# Binding a ParE-like toxin with a nanobody

This site on a bacterial ParE-like toxin domain-containing protein poses a mixed chemical problem. A binder must cover hydrophobic side chains on the helices, accommodate the charges scattered among them, and offer hydrogen bonds to a neighbouring, positively charged strand.

Target sequence: MKIRRSASFFKDYKNLPAQIQIRADKQLLSLVENPKHPSLRIKKLRGTDIFEIRVTQGYRLTFKIEKEFLILRRIGTHDLLKQEGRR

Starting nanobody: EVQLVESGGGVVQPGGSLRLSCAASGFDFSDHRLSWVRQAPGKGPEWVSSIGKSSSDTLYADSVKGRFTISRDNSKNTLYLQMNSLRPEDTALYYCARDVIGLDEDNEIVSSQGTLVTVSS

Predicted complex (target, then binder):
Amino acid sequence: MKIRRSASFFKDYKNLPAQIQIRADKQLLSLVENPKHPSLRIKKLRGTDIFEIRVTQGYRLTFKIEKEFLILRRIGTHDLLKQEGRR
Amino acid sequence: EVQLVESGGGVVQPGGSLRLSCAASGFDFSDHRLSWVRQAPGKGPEWVSSIGKSSSDTLYADSVKGRFTISRDNSKNTLYLQMNSLRPEDTALYYCARDVIGLDEDNEIVSSQGTLVTVSS
């Protein structure tokens, strides 16, 4: 499985608290290796080709799939990511 | 060549301890976050523990908190997992993995082959 990071994702990620960064890394590892793991709570955002997984109670990560790549789009608080579903 | 090579697995009785090591080469070890993952027979991979660039930034699965300790020694390019109070349900293939959030062009998770830990009487 190959992962690509958008510039927005990289900026979002670098601004996260260290403990959230570690949790994001573990969720990404799970996503690649065991995408059906319940802790991911993966869902497709309605009306889009964008998927969301849970990082923590308050943090989410969005991605899309293109060919063989998972394209990481954004990571942040649930409220900050609400606009992913509008586009 | 980027490599992670683990060691330290074996057979141990319930309540016993093992220390796993994961030696890294081919990349700047200190710039990466690292994780331990395990896979029990017939099950999918399960994340166990992660450590940040700072050794104080650690995270554990609930099932291993208080029993397992992750650590790193950047001078030896080595990741460790101290496993205490082992239980039969800890039986699994254990492997280490490097983070996917590196600089620039590292778009793949790098992981080791795995070392078997068997906990049985």

Every structure and every effect on binding described here is computed rather than measured. Numbering runs sequentially along each chain and follows no antibody scheme.

At the start, the binder's long third loop, CDR3, follows the target strand from Lys2 to Arg5 and sets Ile101 against target Phe9, Tyr13 and Leu28. Binder Arg33 pairs with target Asp25, while the nanobody framework covers the target helix from Ile22 to Glu33. Each step is compared with the working design, the best one so far.

## Step 1: Asn107Ser + Glu108Arg

Asn107Ser + Glu108Arg, in CDR3, gives a poorer predicted binder and is dropped. Binder Asn107 originally pairs its backbone with target Ile3, and Glu108 forms a salt bridge with target Lys2. The variant cannot be placed reliably, but an arginine facing that lysine would plausibly be repelled.

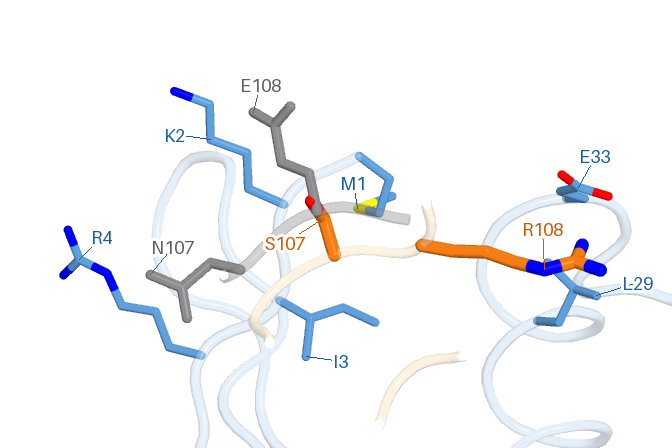
Asn107Ser + Glu108Arg overlaid on the earlier pose near target Lys2, Ile3 and Arg4, with old side chains gray, new ones orange and target residues blue. In every panel, a dashed line is a polar contact in that particular model; only those that persist from model to model count as bonds in the text.

## Step 2: Ser35Gly + Gly102Tyr

Ser35Gly + Gly102Tyr is predicted to impair binding, so the starting design stays. Framework Ser35 grazes target Leu29, and the backbone of CDR3 Gly102 hydrogen-bonds to target Arg5. The variant's binding geometry is uncertain. Tyrosine may restrict the loop, or glycine may loosen the framework.

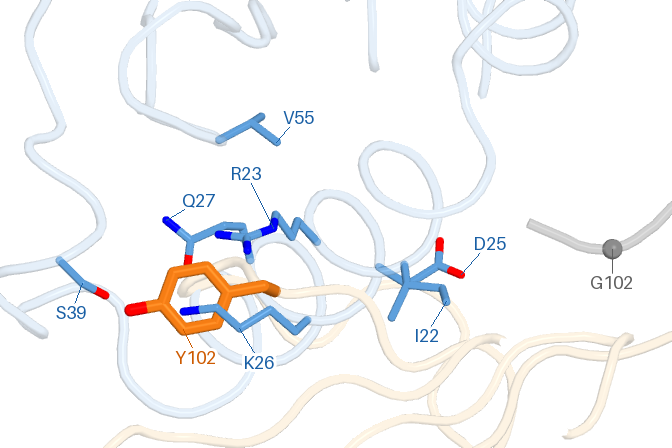
Gly102Tyr superimposed on the earlier pose, with target Ile22, Arg23 and Lys26.

## Step 3: Arg33Glu

With Arg33Glu, the nanobody is predicted to bind more weakly, and arginine is retained. At the end of the binder's first loop, Arg33 hydrogen-bonds to target Tyr13 and forms a salt bridge with Asp25. No dependable complex emerges with glutamate, probably because it would bring one carboxylate up to another.

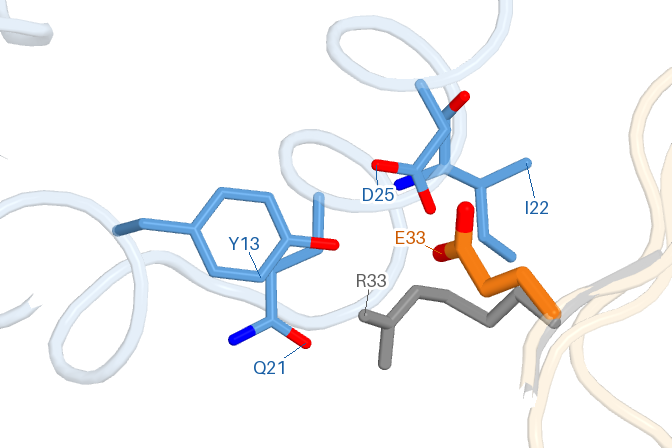
Arg33Glu overlaid on the earlier pose beside target Tyr13 and Asp25.

## Step 4: Leu103Glu

Leu103Glu is predicted to improve binding and enters the working design. The CDR3 leucine only skims target Arg5 and Phe10, whereas glutamate makes a backbone hydrogen bond with Arg5. Binder Asp106 also gains a salt bridge to target Arg4, and Ile101 trades contact with target Arg5 for Phe10. Replacing an underused hydrophobic group with an acid may help the loop settle against the basic strand.

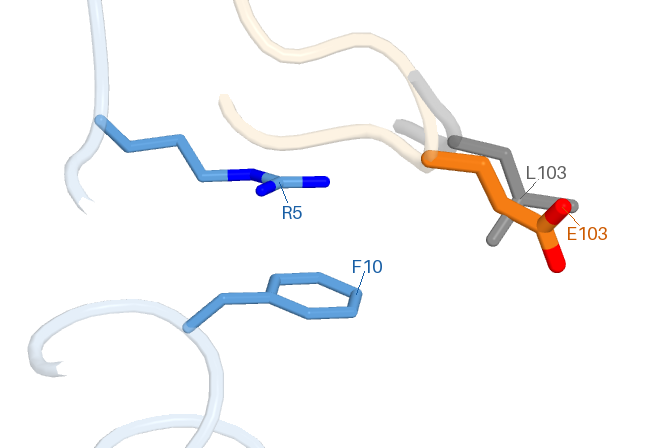
Leu103Glu beside target Arg5 and Phe10.

## Step 5: Leu59Ile + Ile101Tyr

Leu59Ile + Ile101Tyr makes a far poorer predicted binder and is discarded. Framework Leu59 rests on target Ile22 and Arg23, while CDR3 Ile101 nestles among target Phe9, Phe10, Tyr13 and Leu28. The variant has no trustworthy placement. A bulky, polar-tipped tyrosine may not fit that hydrophobic pocket, though altered branching at position 59 could contribute.

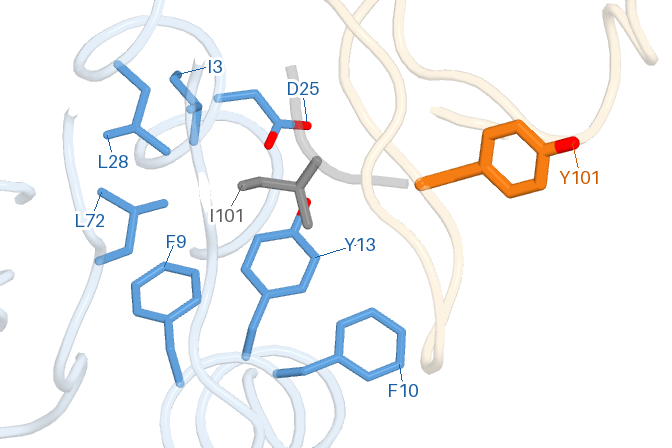
Ile101Tyr superimposed on the earlier pose among target Phe9, Phe10, Tyr13 and Leu28.

## Step 6: Glu105Pro

Glu105Pro is predicted to weaken binding and is not kept. Proline preserves this CDR3 position's backbone pairing with target Arg5 and adds packing there. However, binder Asn107 loses its backbone bond to target Ile3, Glu108 its salt bridge to Lys2, and Val100 its contact with Leu28. The rigid ring seems to fit locally at the expense of the surrounding loop.

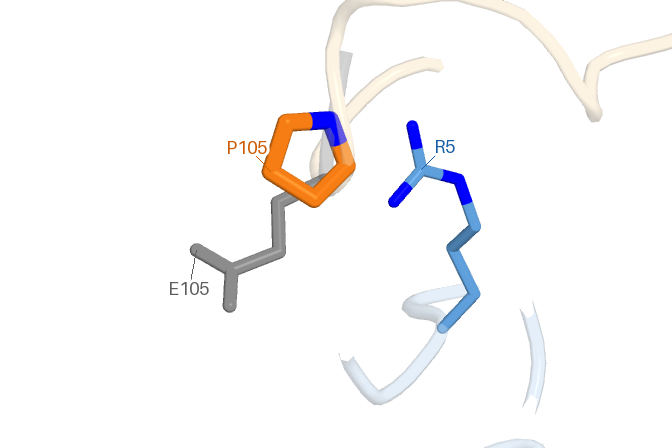
Glu105Pro next to target Arg5.

## Step 7: Ile109Met

Ile109Met, at the end of CDR3, yields a poorer predicted binder and is set aside. Methionine keeps isoleucine's contacts with target Leu29 and Val32 and reaches Glu33. Yet binder Ala97, Ile101 and Asp106 lose packing against target Leu29, Phe10 and Arg4, respectively. The longer chain may nudge the loop out of position.

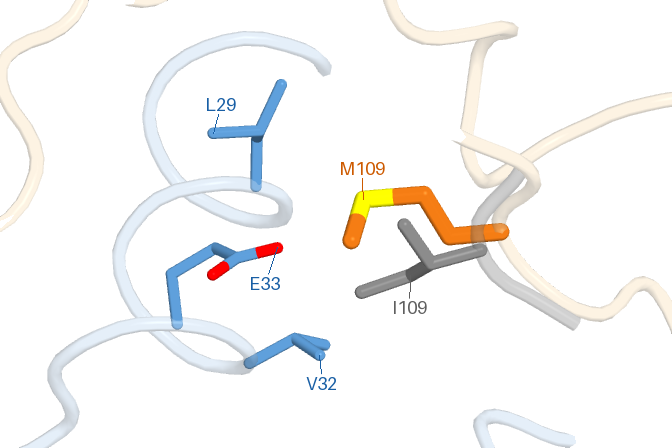
Ile109Met against target Leu29, Val32 and Glu33.

## Step 8: Arg33His + Asp106Gln

Arg33His + Asp106Gln leaves predicted binding about the same, and the working design stands. Histidine gives up arginine's bond to target Tyr13 and salt bridge to Asp25, but hydrogen-bonds to Asp25 and lies against Gln21 and Ile22. In CDR3, glutamine loses the salt bridge to target Arg4. The gains may offset the losses.

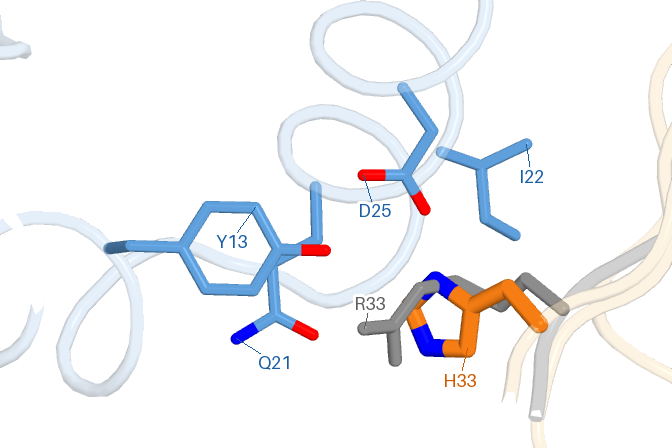
Arg33His with target Tyr13, Gln21, Ile22 and Asp25.

## Step 9: Ile101Val

Ile101Val makes little difference to predicted binding, so isoleucine stays. One carbon smaller, valine still meets target Phe9, Phe10 and Tyr13 but no longer reaches Leu28. This suggests that covering the aromatic rings is the position's main contribution.

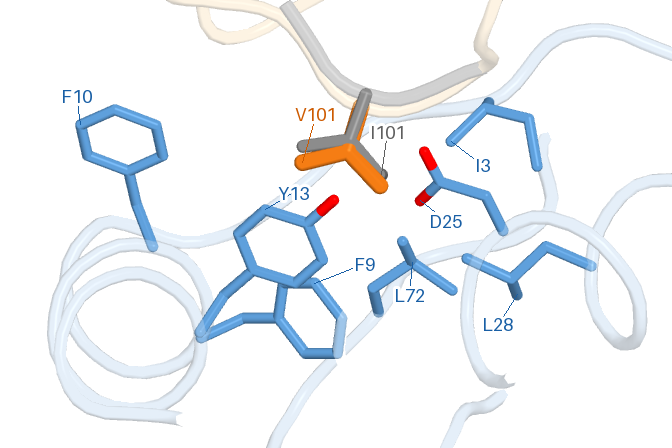
Ile101Val among target Phe9, Phe10, Tyr13 and Leu28.

## Step 10: Glu103Thr + Asp104Phe

The Glu103Thr + Asp104Phe variant is predicted to bind far more weakly and is rejected. Both original CDR3 residues make backbone hydrogen bonds with target Arg5, and the new contacts are uncertain. Removing negative charge near the basic strand may be costly, as may the bulky phenyl ring; the effects cannot be separated.

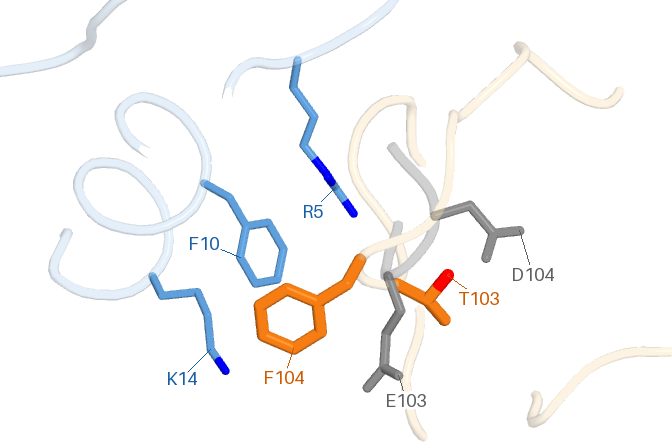
Glu103Thr + Asp104Phe near target Arg5, Phe10 and Lys14.

## Step 11: Glu105Trp

Glu105Trp is predicted to impair binding severely, and glutamate remains. Binder Glu105 pairs backbone to backbone with target Arg5, while the tryptophan variant finds no convincing fit. A large indole, the loss of negative charge, or both could disturb the loop's approach to the strand.

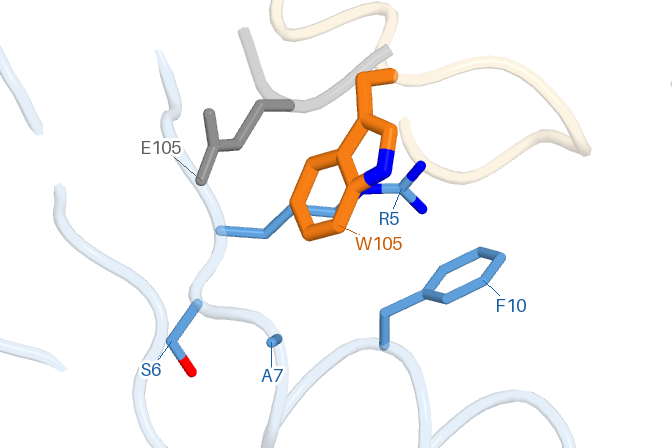
Glu105Trp with target Arg5, Ser6, Ala7 and Phe10.

## Step 12: Ser50Val + Gly52Val

Ser50Val + Gly52Val produces a much poorer predicted binder and is dropped. These small residues lead into the binder's second loop; both brush target Ile22, and Ser50 also Lys26. The variant cannot be positioned with confidence, but branched valines may crowd the helix or their own neighbours.

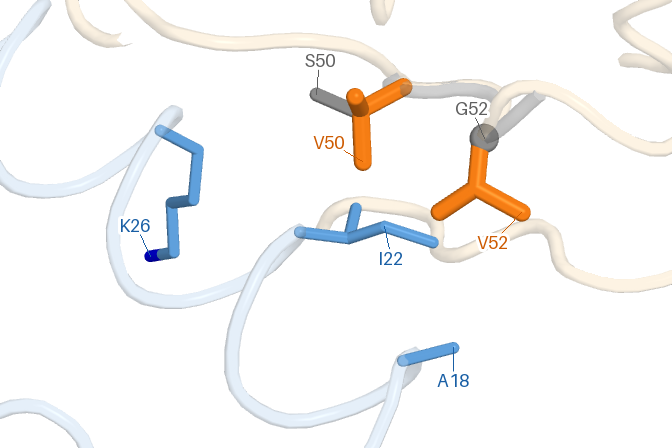
Ser50Val + Gly52Val overlaid on the earlier pose near target Ala18, Ile22 and Lys26.

## Step 13: Gly52Ser

Gly52Ser is predicted to impair binding, so glycine is kept. Serine, like glycine, makes only marginal contact with target Ile22, but binder Asp57 loses its packing on that residue. Even a small side chain here appears to disturb the second loop.

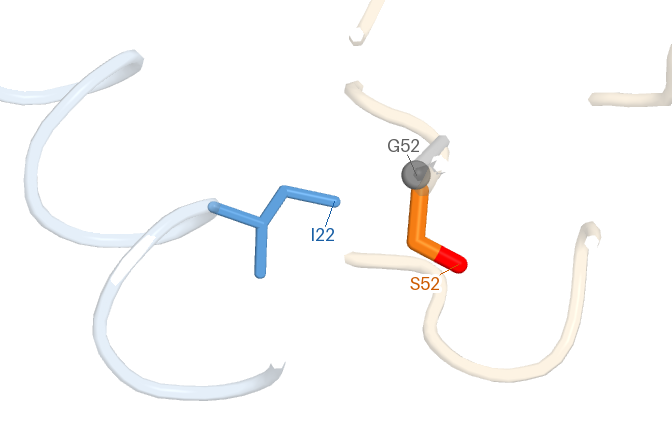
Gly52Ser beside target Ile22.

## Step 14: Asn107Ser

Asn107Ser alone gives a better predicted binder and joins the working design. Serine maintains the backbone pairing with target Ile3, while binder Glu108 loses its salt bridge to target Lys2, so the contacts do not explain the gain. The result points to Glu108Arg as the likely liability in step 1, although the background now includes Leu103Glu.

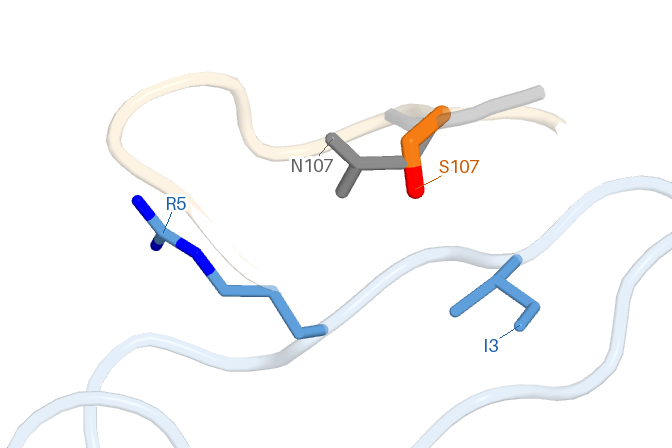
Asn107Ser near target Ile3 and Arg5.

## Step 15: Val100Leu + Ile109Leu

With Val100Leu + Ile109Leu, the nanobody is predicted to bind more tightly, and both CDR3 mutations carry forward. Leu100 touches target Ile3 and Leu28, as valine does. Leu109 keeps target Leu29 and Glu33 but releases Val32, and framework Pro45 gains contact with target Asn34. The leucines may match the hydrophobic surface more closely, but neither can be credited alone.

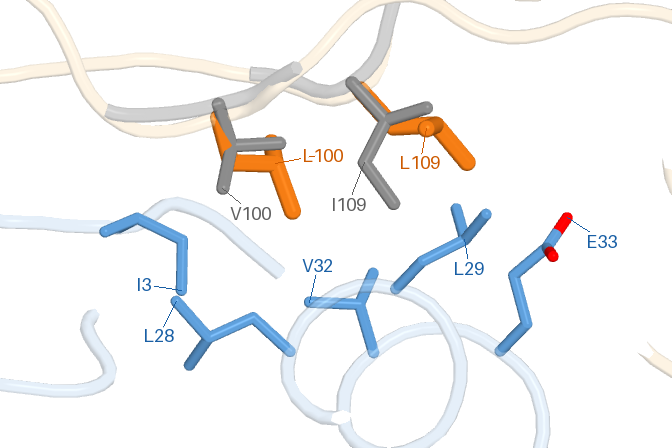
Val100Leu + Ile109Leu against target Ile3, Leu28, Leu29, Val32 and Glu33.

## Step 16: Ser35Asp

Ser35Asp is predicted to weaken binding greatly and is discarded. Framework Ser35 sits at the edge of contact with target Leu29, and no reliable arrangement is found with aspartate. Burying a charge beside a leucine would probably cost hydration without supplying a partner.

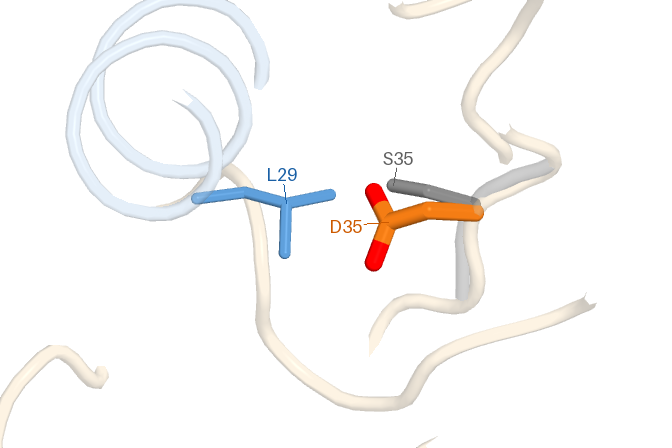
Ser35Asp superimposed on the earlier pose by target Leu29.

## Step 17: Arg33Thr

After Arg33Thr, predicted binding is essentially unchanged, and arginine stays. Its hydrogen bonds to target Tyr13 and Gln21 and salt bridge to Asp25 give way to threonine's hydrogen bond and packing with Asp25. Binder Asp99 also gains contact with Asp25, and binder Lys53 nears the like-charged target Lys14. As with histidine, a neutral hydrogen-bond donor seems sufficient.

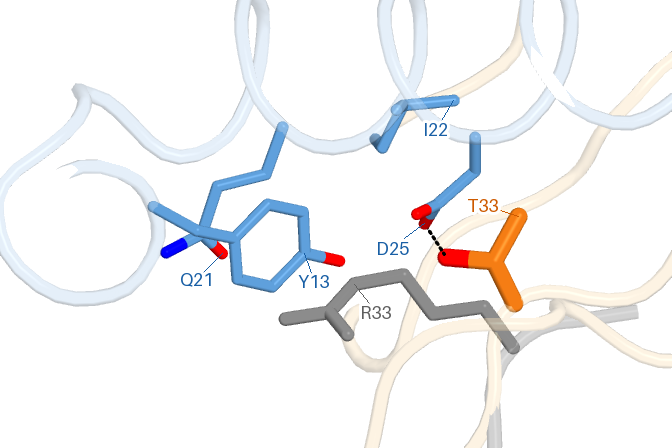
Arg33Thr with target Tyr13, Gln21, Ile22 and Asp25.

## Step 18: Ser50Tyr

Ser50Tyr results in a far poorer predicted binder and is not adopted. Binder Ser50 lightly contacts target Ile22 and Lys26, and the tyrosine variant's placement is unresolved. Together with step 12, this suggests that sparse contact need not mean spare room.

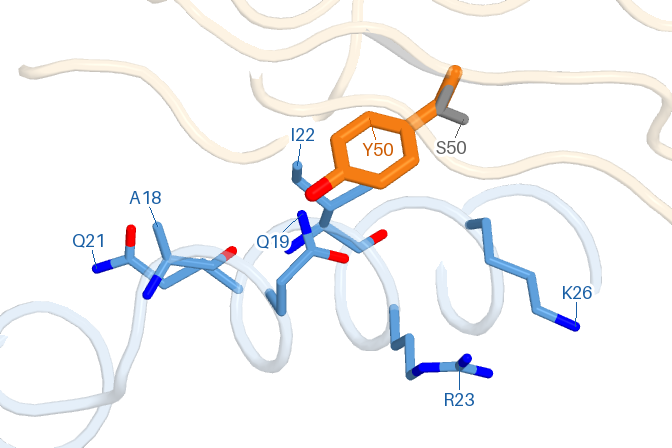
Ser50Tyr overlaid on the earlier pose near target Ile22, Arg23 and Lys26.

## The final design

The best design carries Val100Leu + Leu103Glu + Asn107Ser + Ile109Leu, all in CDR3. It is a far better predicted binder than the starting nanobody, and its interface is modelled with confidence.

Final sequence: EVQLVESGGGVVQPGGSLRLSCAASGFDFSDHRLSWVRQAPGKGPEWVSSIGKSSSDTLYADSVKGRFTISRDNSKNTLYLQMNSLRPEDTALYYCARDLIGEDEDSELVSSQGTLVTVSS

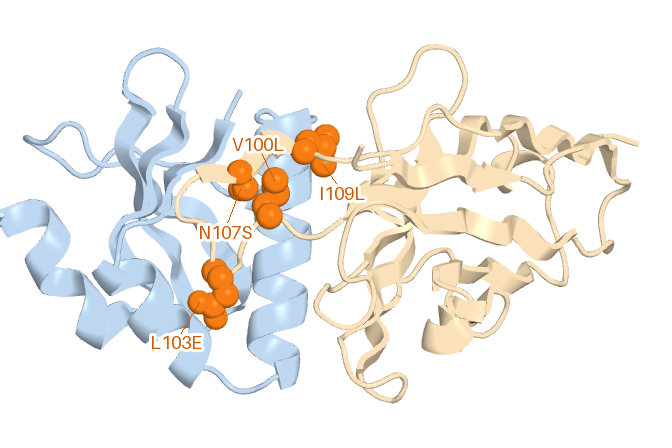
The final complex, with the target pale blue, the binder pale orange and the side chains that differ from the start as orange spheres.

## What this target wants from a binder

The predictions favor aliphatic side chains on the target's hydrophobic surface. Isoleucine or valine at binder position 101 suits target Phe9, Phe10 and Tyr13. Leucines at 100 and 109, tested together, cover target Ile3, Leu28 and Leu29. Framework Val37, Pro45, Trp47, Leu59 and Tyr95 extend the interface along the helix, though most are untested.

Along the basic strand, the predictions favor a loop that pairs the backbones of binder residues 105 and 107 with target Arg5 and Ile3, with glutamate at 103 and serine at 107. Individual salt bridges there appear dispensable. Facing target Asp25, binder position 33 does about equally well with arginine, histidine or threonine, all able to donate a hydrogen bond.

The predictions disfavor acids at binder positions 33 and 35, larger residues at 50 and 52, proline or tryptophan at 105, and methionine at 109. Arginine at 108 and aromatic residues at 101, 102 and 104 are also suspect, although that evidence comes only from paired mutations.